Scientist: What is the target?

Colleague: A DUF4354 family protein from Enterobacter kobei, possibly just one domain of it. The site is mostly beta strands, with some loop and helix. What this conversation says about structures and binding is predicted by computation, never measured.

Scientist: The target sequence is: MFYKIIMFVYAALIFPTFASQVDDIAVFAFENSIGSISDNRNEAYVKSFNVTITNLSNEKVDLKGLCLKAFSPDKQSFVLHEADEILLTGSLKGNESLDGQATFVSKNSDVHNASMLKISKSC

The starting binder, a nanobody numbered sequentially along its chain, is: QVQLVESGGGLVRPGGSLRLSCAASGSNFSSYYMGWYRQAPGKQRELVARISTSGGRLYADSVKGRFTISRDNAKNAVYLQMNSLKPEDTAVYYCNARRGGYDPEEYWGQGTQVTVSS

This is the structural model for those sequences.
């Protein structure tokens, strides 16, 4: 009579504790241009930035599903009008960077006060 | 590698018009943001107009309503129609192509002189 030792493979519930860590994504932005868009009878104001996004962690980060936002010093946020697709859908290995251009818009000239960009989970 | 060649500059009286052309050589023209910059003597180079890969247009406030950027991806060309020209539009105009990424690319033409004078 022999004993079967049941080796219990407990699947340790290894929650994927971090799918993305926005706190470890640095955004460097330098003003490229200020301008406006006229389309039909609508006017909008724009500000464009040269942007570098850097993953400061050791883990891969996927930018798809995250949002690039611009802020003025008074913490008003602005809607992204257009960006290089790689800034929106790229992935970053640990310490990898992506460069591109992003343009933000407002109906008044408030976007011209934008001075800081961030990556956010809140769209 | 992209090479850019501007043409269409010249001398024009105030209120006149010019059309600048930029011919691009190389592959994948449609994947580049295209732009016109200008530099007057003693001044920094400034953006005049930009057209994105999707055709979105951006203009400096000083030229809005007077200048029009366009592109023709079939001809690998970008254009700047300049109307109602003013003496302050006098500058060398440069064509620019850029593409973002892990290894970003930027290319410049040699420039074409635009002079607006009586």
């Amino acid at each position: 009579m022999f004993y079967k030792i049941i080796m219990f493979v407990y699947a340790a519930l290894i929650f994927p504790t971090f799918a993305s860590q926005v706190d470890d994504i640095a955004v460097f932005a330098f003003e490229n241009s200020i301008g406006s868009i006229s389309d039909n009878r609508n006017e909008a104001y724009v500000k464009s930035f040269n942007v570098t996004i850097t993953n400061l962690s050791n883990e891969k980060v996927d930018l798809k599903g995250l949002c690039l936002k611009a802020f003025s010093p008074d913490k008003q946020s602005f809607v992204l009008h257009e960006a290089d697709e790689i800034l929106l859908t790229g992935s970053l290995k640990g310490n990898e960077s992506l460069d591109g251009q992003a343009t933000f818009v407002s109906k008044n000239s408030d976007v011209h006060n934008a001075s800081m960009l961030k990556i956010s989970k809140s769209c | 590698q992209v090479q850019l060649v501007e043409s269409g500059g010249g001398l024009v009286r105030p209120g006149g018009s010019l059309r600048l052309s930029c011919a691009a050589s190389g592959s994948n023209f449609s994947s580049y943001y295209m732009g016109w910059y200008r530099q007057a003597p003693g001044k920094q180079r400034e953006l005049v107009a930009r057209i994105s890969t999707s055709g979105g247009r951006l203009y400096a406030d000083s030229v809005k309503g007077r200048f029009t950027i366009s592109r023709d991806n079939a001809k690998n060309a970008v254009y700047l129609q300049m109307n109602s020209l003013k003496p302050e539009d006098t500058a060398v105009y440069y064509c620019n192509a850029r593409r973002g990424g892990y290894d970003p690319e930027e290319y410049w033409g040699q420039g074409t002189q635009v002079t607006v004078s009586s």

What does it touch?

Colleague: Its CDR1 and CDR2 meet the target's acidic E82 and D84, while CDR3 reaches the strand around target D99. Its framework touches target S33 and S36. Each step changes the parent, meaning the best binder so far.

Scientist: Take G101T with Y102D in CDR3. G101 makes a backbone hydrogen bond with target D99, while Y102 packs against target I86, E96 and L98 and hydrogen-bonds to the backbone of target S91.

Colleague: Predicted affinity decreases sharply, and no reliable pose emerges. Threonine may crowd the backbone pairing, and aspartate puts negative charge near target E96.

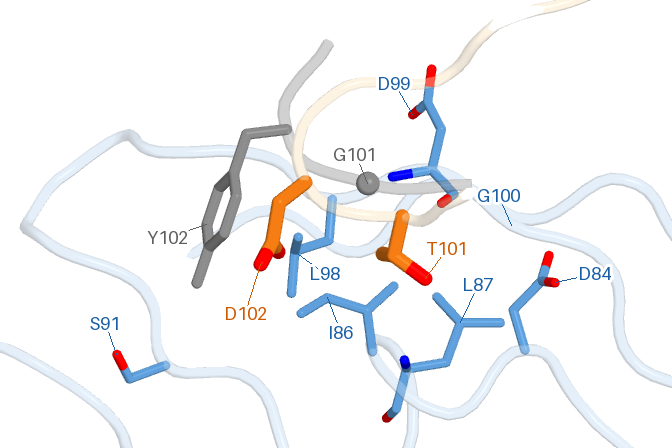
G101T and Y102D overlaid on the parent's pose near target I86, L98 and D99, with old side chains gray, new ones orange and target residues blue. Dashes in these pictures mark polar contacts in a single prediction; the description keeps to bonds found in a majority of the models.

Scientist: What about G101P and Y102K, at that same backbone bond and aromatic contact?

Colleague: The variant is far less likely to bind, by the model, and cannot be placed with confidence. Proline lacks a backbone NH and lysine lacks a ring, so either could be responsible.

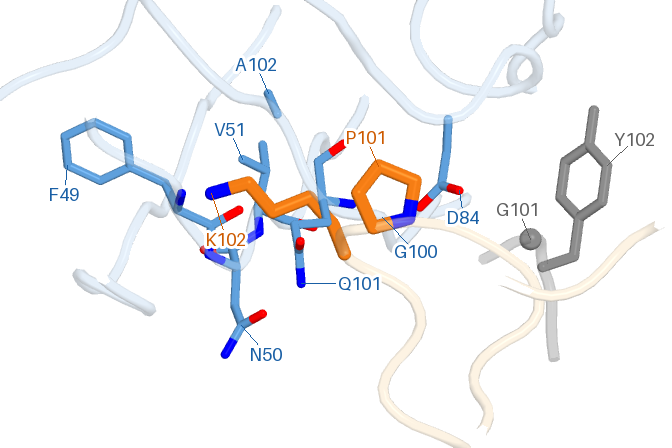
G101P and Y102K overlaid on the parent's pose near target N50, D84 and Q101.

Scientist: In CDR2, consider R50Q with Y59F. R50 forms a salt bridge with target E82 and hydrogen bonds to target Q101 and T103. Y59 only grazes target G35 and S36.

Colleague: There is a large decrease in predicted affinity, with no dependable pose. A charge and a hydroxyl go together, so the cause is unresolved.

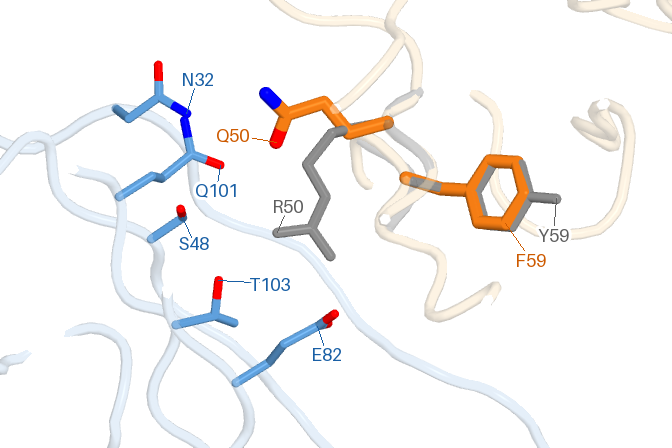
R50Q and Y59F overlaid on the parent's pose near target E82, Q101 and T103.

Scientist: And S52I with Y102R? S52, in CDR2, hydrogen-bonds to target E82, and Y102 rests against target I86, E96 and L98.

Colleague: By the model, this one is much less likely to bind, and its position is uncertain. Isoleucine cannot replace serine's hydrogen bond, and arginine may suit the partly hydrophobic patch poorly.

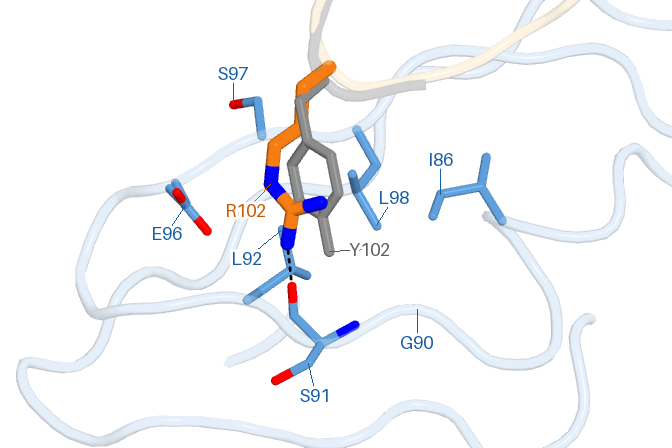
Y102R with target I86, S91, E96 and L98.

Scientist: Suppose G101T comes alone, where the backbone pairs with target D99.

Colleague: Predicted affinity decreases steeply, without a trustworthy pose, so this change is damaging by itself. The loop probably needs glycine's small size or its unusual backbone angles.

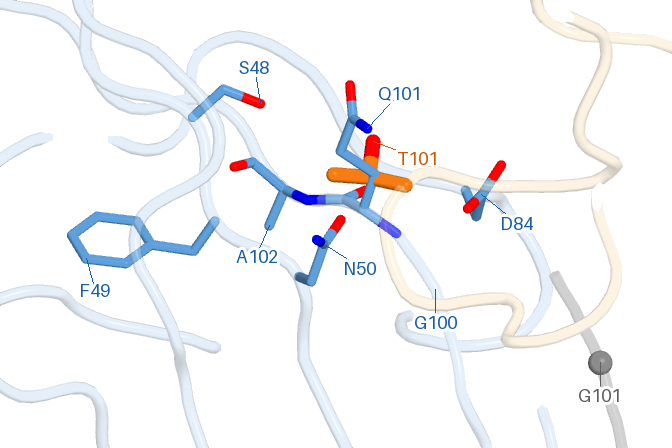
G101T overlaid on the parent's pose near target N50, D84 and Q101.

Scientist: How about Y33F with G100L? Y33, in CDR1, packs against target D84. The binder's G100, in CDR3, brushes target D84, I86, D99 and G100.

Colleague: The pair is far less likely to bind, by the model, which settles on no pose. Leucine may not fit where glycine sits so close to the target, though the lost hydroxyl could also matter.

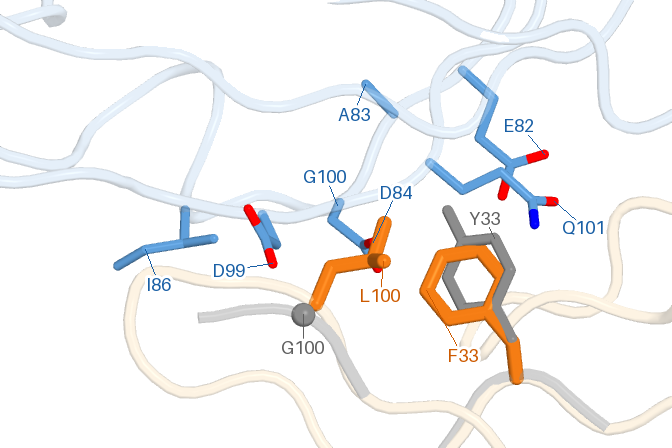
Y33F and G100L overlaid on the parent's pose near target D84, I86 and D99.

Scientist: Next, R50N with R98K. R50 has its salt bridge to target E82, and R98, in CDR3, has one to target D84 while lying against target Q101.

Colleague: Predicted affinity decreases greatly, and the placement is unreliable. Asparagine may be too short, and lysine keeps the charge but lacks arginine's broad hydrogen-bonding tip.

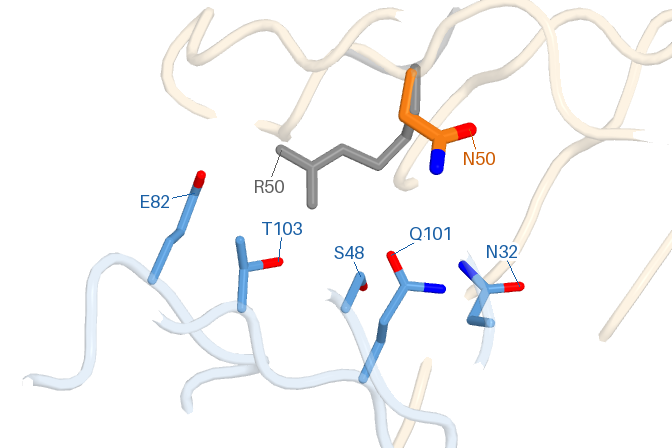
R50N overlaid on the parent's pose near target E82, Q101 and T103.

Scientist: What of Y59G with Y102F? Y59 lightly contacts target G35 and S36, and Y102 both packs and bonds to the backbone of target S91.

Colleague: That variant is much less likely to bind, by the model, and yields no credible pose. Phenylalanine keeps the ring but cannot make the hydrogen bond. That may contribute, though the two changes are not separated.

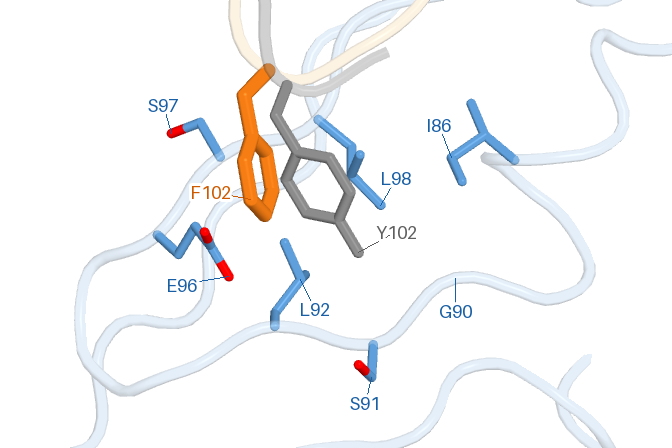
Y102F overlaid on the parent's pose near target S91, E96 and L98.

Scientist: Now Y33W alone, replacing the tyrosine against target D84.

Colleague: Predicted affinity increases greatly, making this the parent. W33 packs against target E82, A83, D84 and Q101 and hydrogen-bonds to D84. The larger ring probably covers more surface while its NH suits the acidic neighborhood.

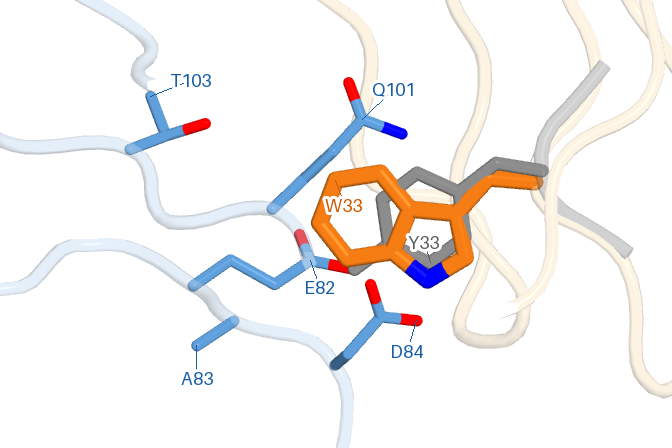
Y33W with target E82, A83, D84 and Q101.

Scientist: On that parent, take R98K with G101S. R98 now hydrogen-bonds to target N50, and G101 still pairs with target D99.

Colleague: A large decrease in predicted affinity follows, leaving no convincing pose. Even serine may be too much at binder position 101, but the lysine could equally be responsible.

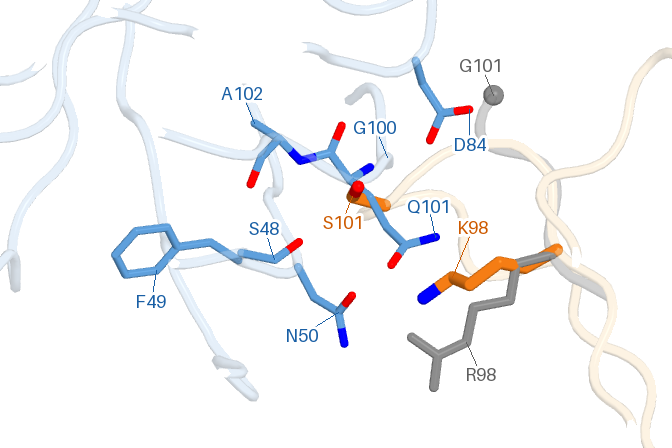
G101S and R98K overlaid on the parent's pose near target N50, D84 and Q101.

Scientist: What about R50Q with L58W, both in CDR2? Here R50 hydrogen-bonds to target T103, and L58 lies against target V46.

Colleague: This is more likely to bind, by the model, and both changes are carried forward. Q50 hydrogen-bonds to target Q101, and W58 spreads over target V46, H81 and T103. The binder's K64, R98 and G100 gain contacts with target S38, Q101 and D84, respectively. Broader packing may explain it, though neither change is isolated. R50Q fared badly earlier with a different parent and partner, so context seems to matter.

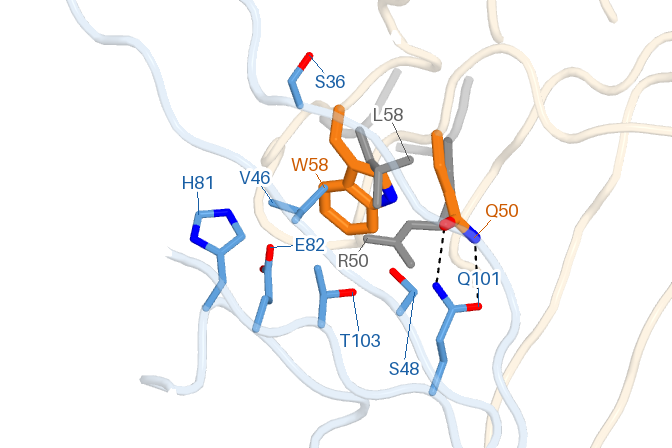
L58W and R50Q with target V46, H81, Q101 and T103.

Scientist: Then Y59T with R98V? Y59 now has a backbone hydrogen bond with target S36 and packs against target S38. R98 bonds to target N50 and Q101.

Colleague: Predicted affinity decreases heavily, and no pose is dependable. Valine cannot make arginine's side-chain hydrogen bonds, a plausible cause, although threonine may contribute.

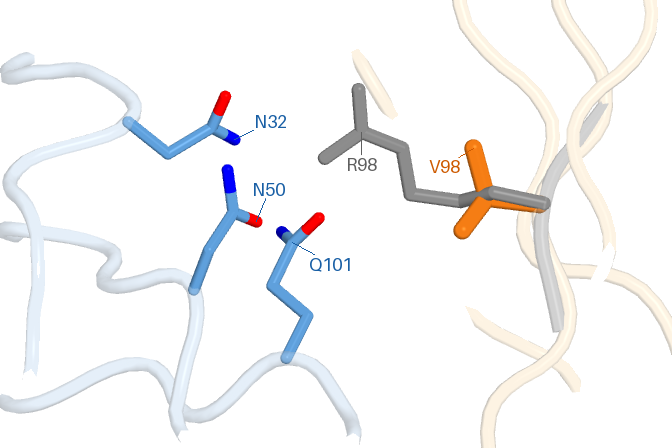
R98V overlaid on the parent's pose near target N32, N50 and Q101.

Scientist: Consider Y59H with G100K. Y59 sits against target S36 and S38, and the binder's G100 backbone bonds to target D84.

Colleague: By the model, it is far less likely to bind, with no settled placement. Lysine might seem to suit a nearby aspartate, but there may be no room for it. Histidine's share is unknown.

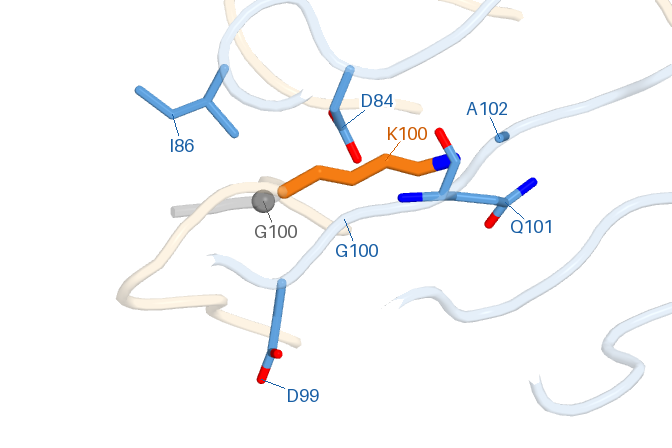
G100K overlaid on the parent's pose near target D84, I86 and D99.

Scientist: And S52K with Y59L, at the hydrogen bond to target E82 and the contacts with target S36 and S38?

Colleague: Predicted affinity again decreases sharply, without a reliable pose. Target E82 may need a short donor more than a long, charged partner, though S52 never changes alone.

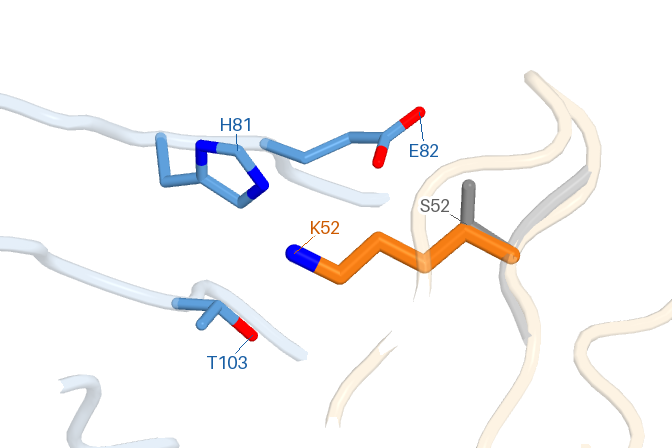
S52K overlaid on the parent's pose near target H81, E82 and T103.

Scientist: How does W58E with G101Y fare? W58 covers target V46, H81 and T103, and G101 pairs with target D99.

Colleague: It is much less likely to bind, by the model, and its pose is doubtful. Glutamate trades a broad ring for a charge beside a valine, while tyrosine probably crowds the loop.

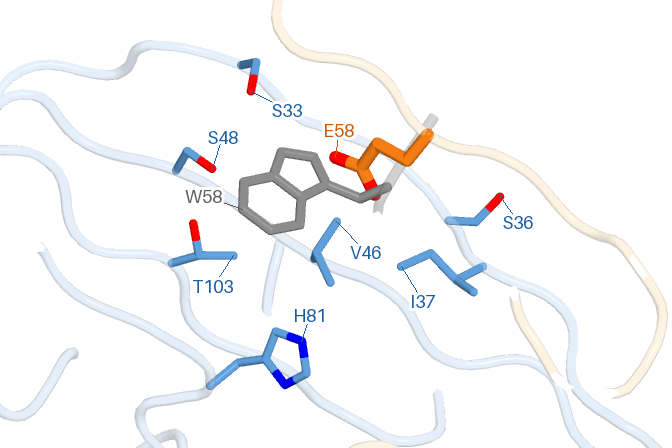
W58E with target V46, S48, H81 and T103.

Scientist: What about G101R alone, putting a positive charge at the backbone bond with target D99?

Colleague: The decrease in predicted affinity is large, and no credible pose remains. As with threonine, the backbone fit apparently outweighs anything the side chain offers.

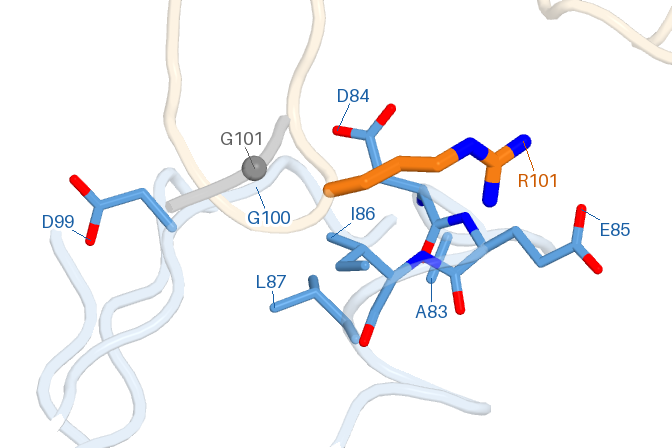
G101R overlaid on the parent's pose near target D84, E85 and D99.

Scientist: Take Y102M. The tyrosine packs against target E96 and L98 and bonds to the backbone of target S91.

Colleague: Predicted affinity decreases. M102 still contacts target E96 and L98, but the hydrogen bond is gone, which suggests that flexible, nonpolar packing is only a partial substitute.

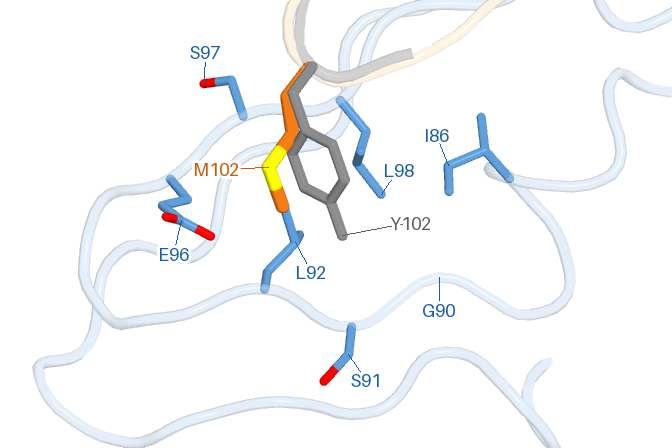
Y102M with target S91, E96 and L98.

Scientist: And Y59G with Y102H? Y59 contacts target S36 and S38, while Y102 contacts target S91, E96 and L98.

Colleague: The variant is more likely to bind, by the model, and becomes the parent. H102 keeps the packing and hydrogen-bonds to the backbone of target S97 instead of S91. G59 retains the backbone bond with target S36. The binder's W58 gains target S33, G35 and S48 but loses H81, and its K64 leaves target S38. Histidine's polar ring may supply what phenylalanine and methionine lack, and glycine may let CDR2 resettle, but the credit cannot be divided.

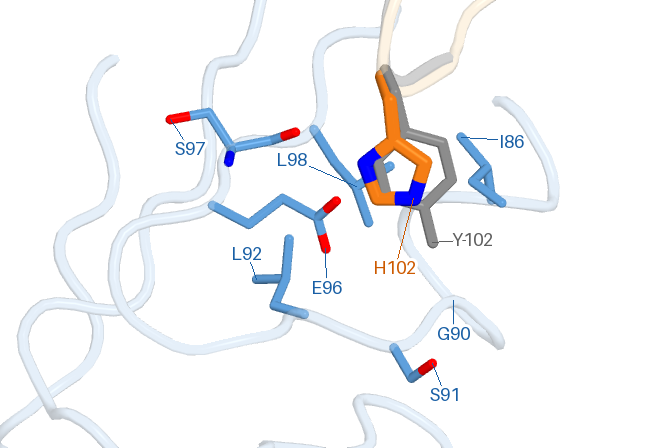
Y102H with target E96, S97 and L98.

Scientist: Which design is best overall?

Colleague: That one, carrying Y33W, R50Q, L58W, Y59G and Y102H. Its modelled interface is confident, and it is far more likely to bind than the starting design, by the model. Its sequence is: QVQLVESGGGLVRPGGSLRLSCAASGSNFSSYWMGWYRQAPGKQRELVAQISTSGGRWGADSVKGRFTISRDNAKNAVYLQMNSLKPEDTAVYYCNARRGGHDPEEYWGQGTQVTVSS

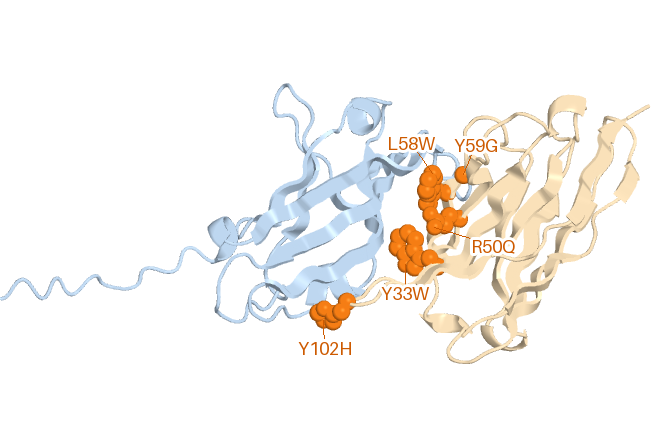
The final complex, with the target pale blue, the binder pale orange and side chains that differ from the start as orange spheres.

Scientist: So what does this target want from a binder?

Colleague: The predictions favor broad aromatic side chains at binder positions 33 and 58, with W33 over target E82 to D84 and W58 on the strands around target V46. Only W33 shows its benefit in isolation. At binder position 102 they favor a ring that packs against target E96 and L98 and also hydrogen-bonds to the backbone nearby.

The favored polar contacts are binder S52 and S54 to target E82, binder Q50 and R98 to target Q101, R98 also to target N50, and binder R57's salt bridge to target D39. Binder glycines 59, 100 and 101 bond through their backbones to target S36, D84 and D99, respectively.

Above all, the predictions argue against replacing binder G101. With less certainty, because those changes come in pairs, they disfavor bulk at binder positions 52 and 100, loss of R98, and charged side chains at 102. Adding positive charge just because the site is acidic finds no support here.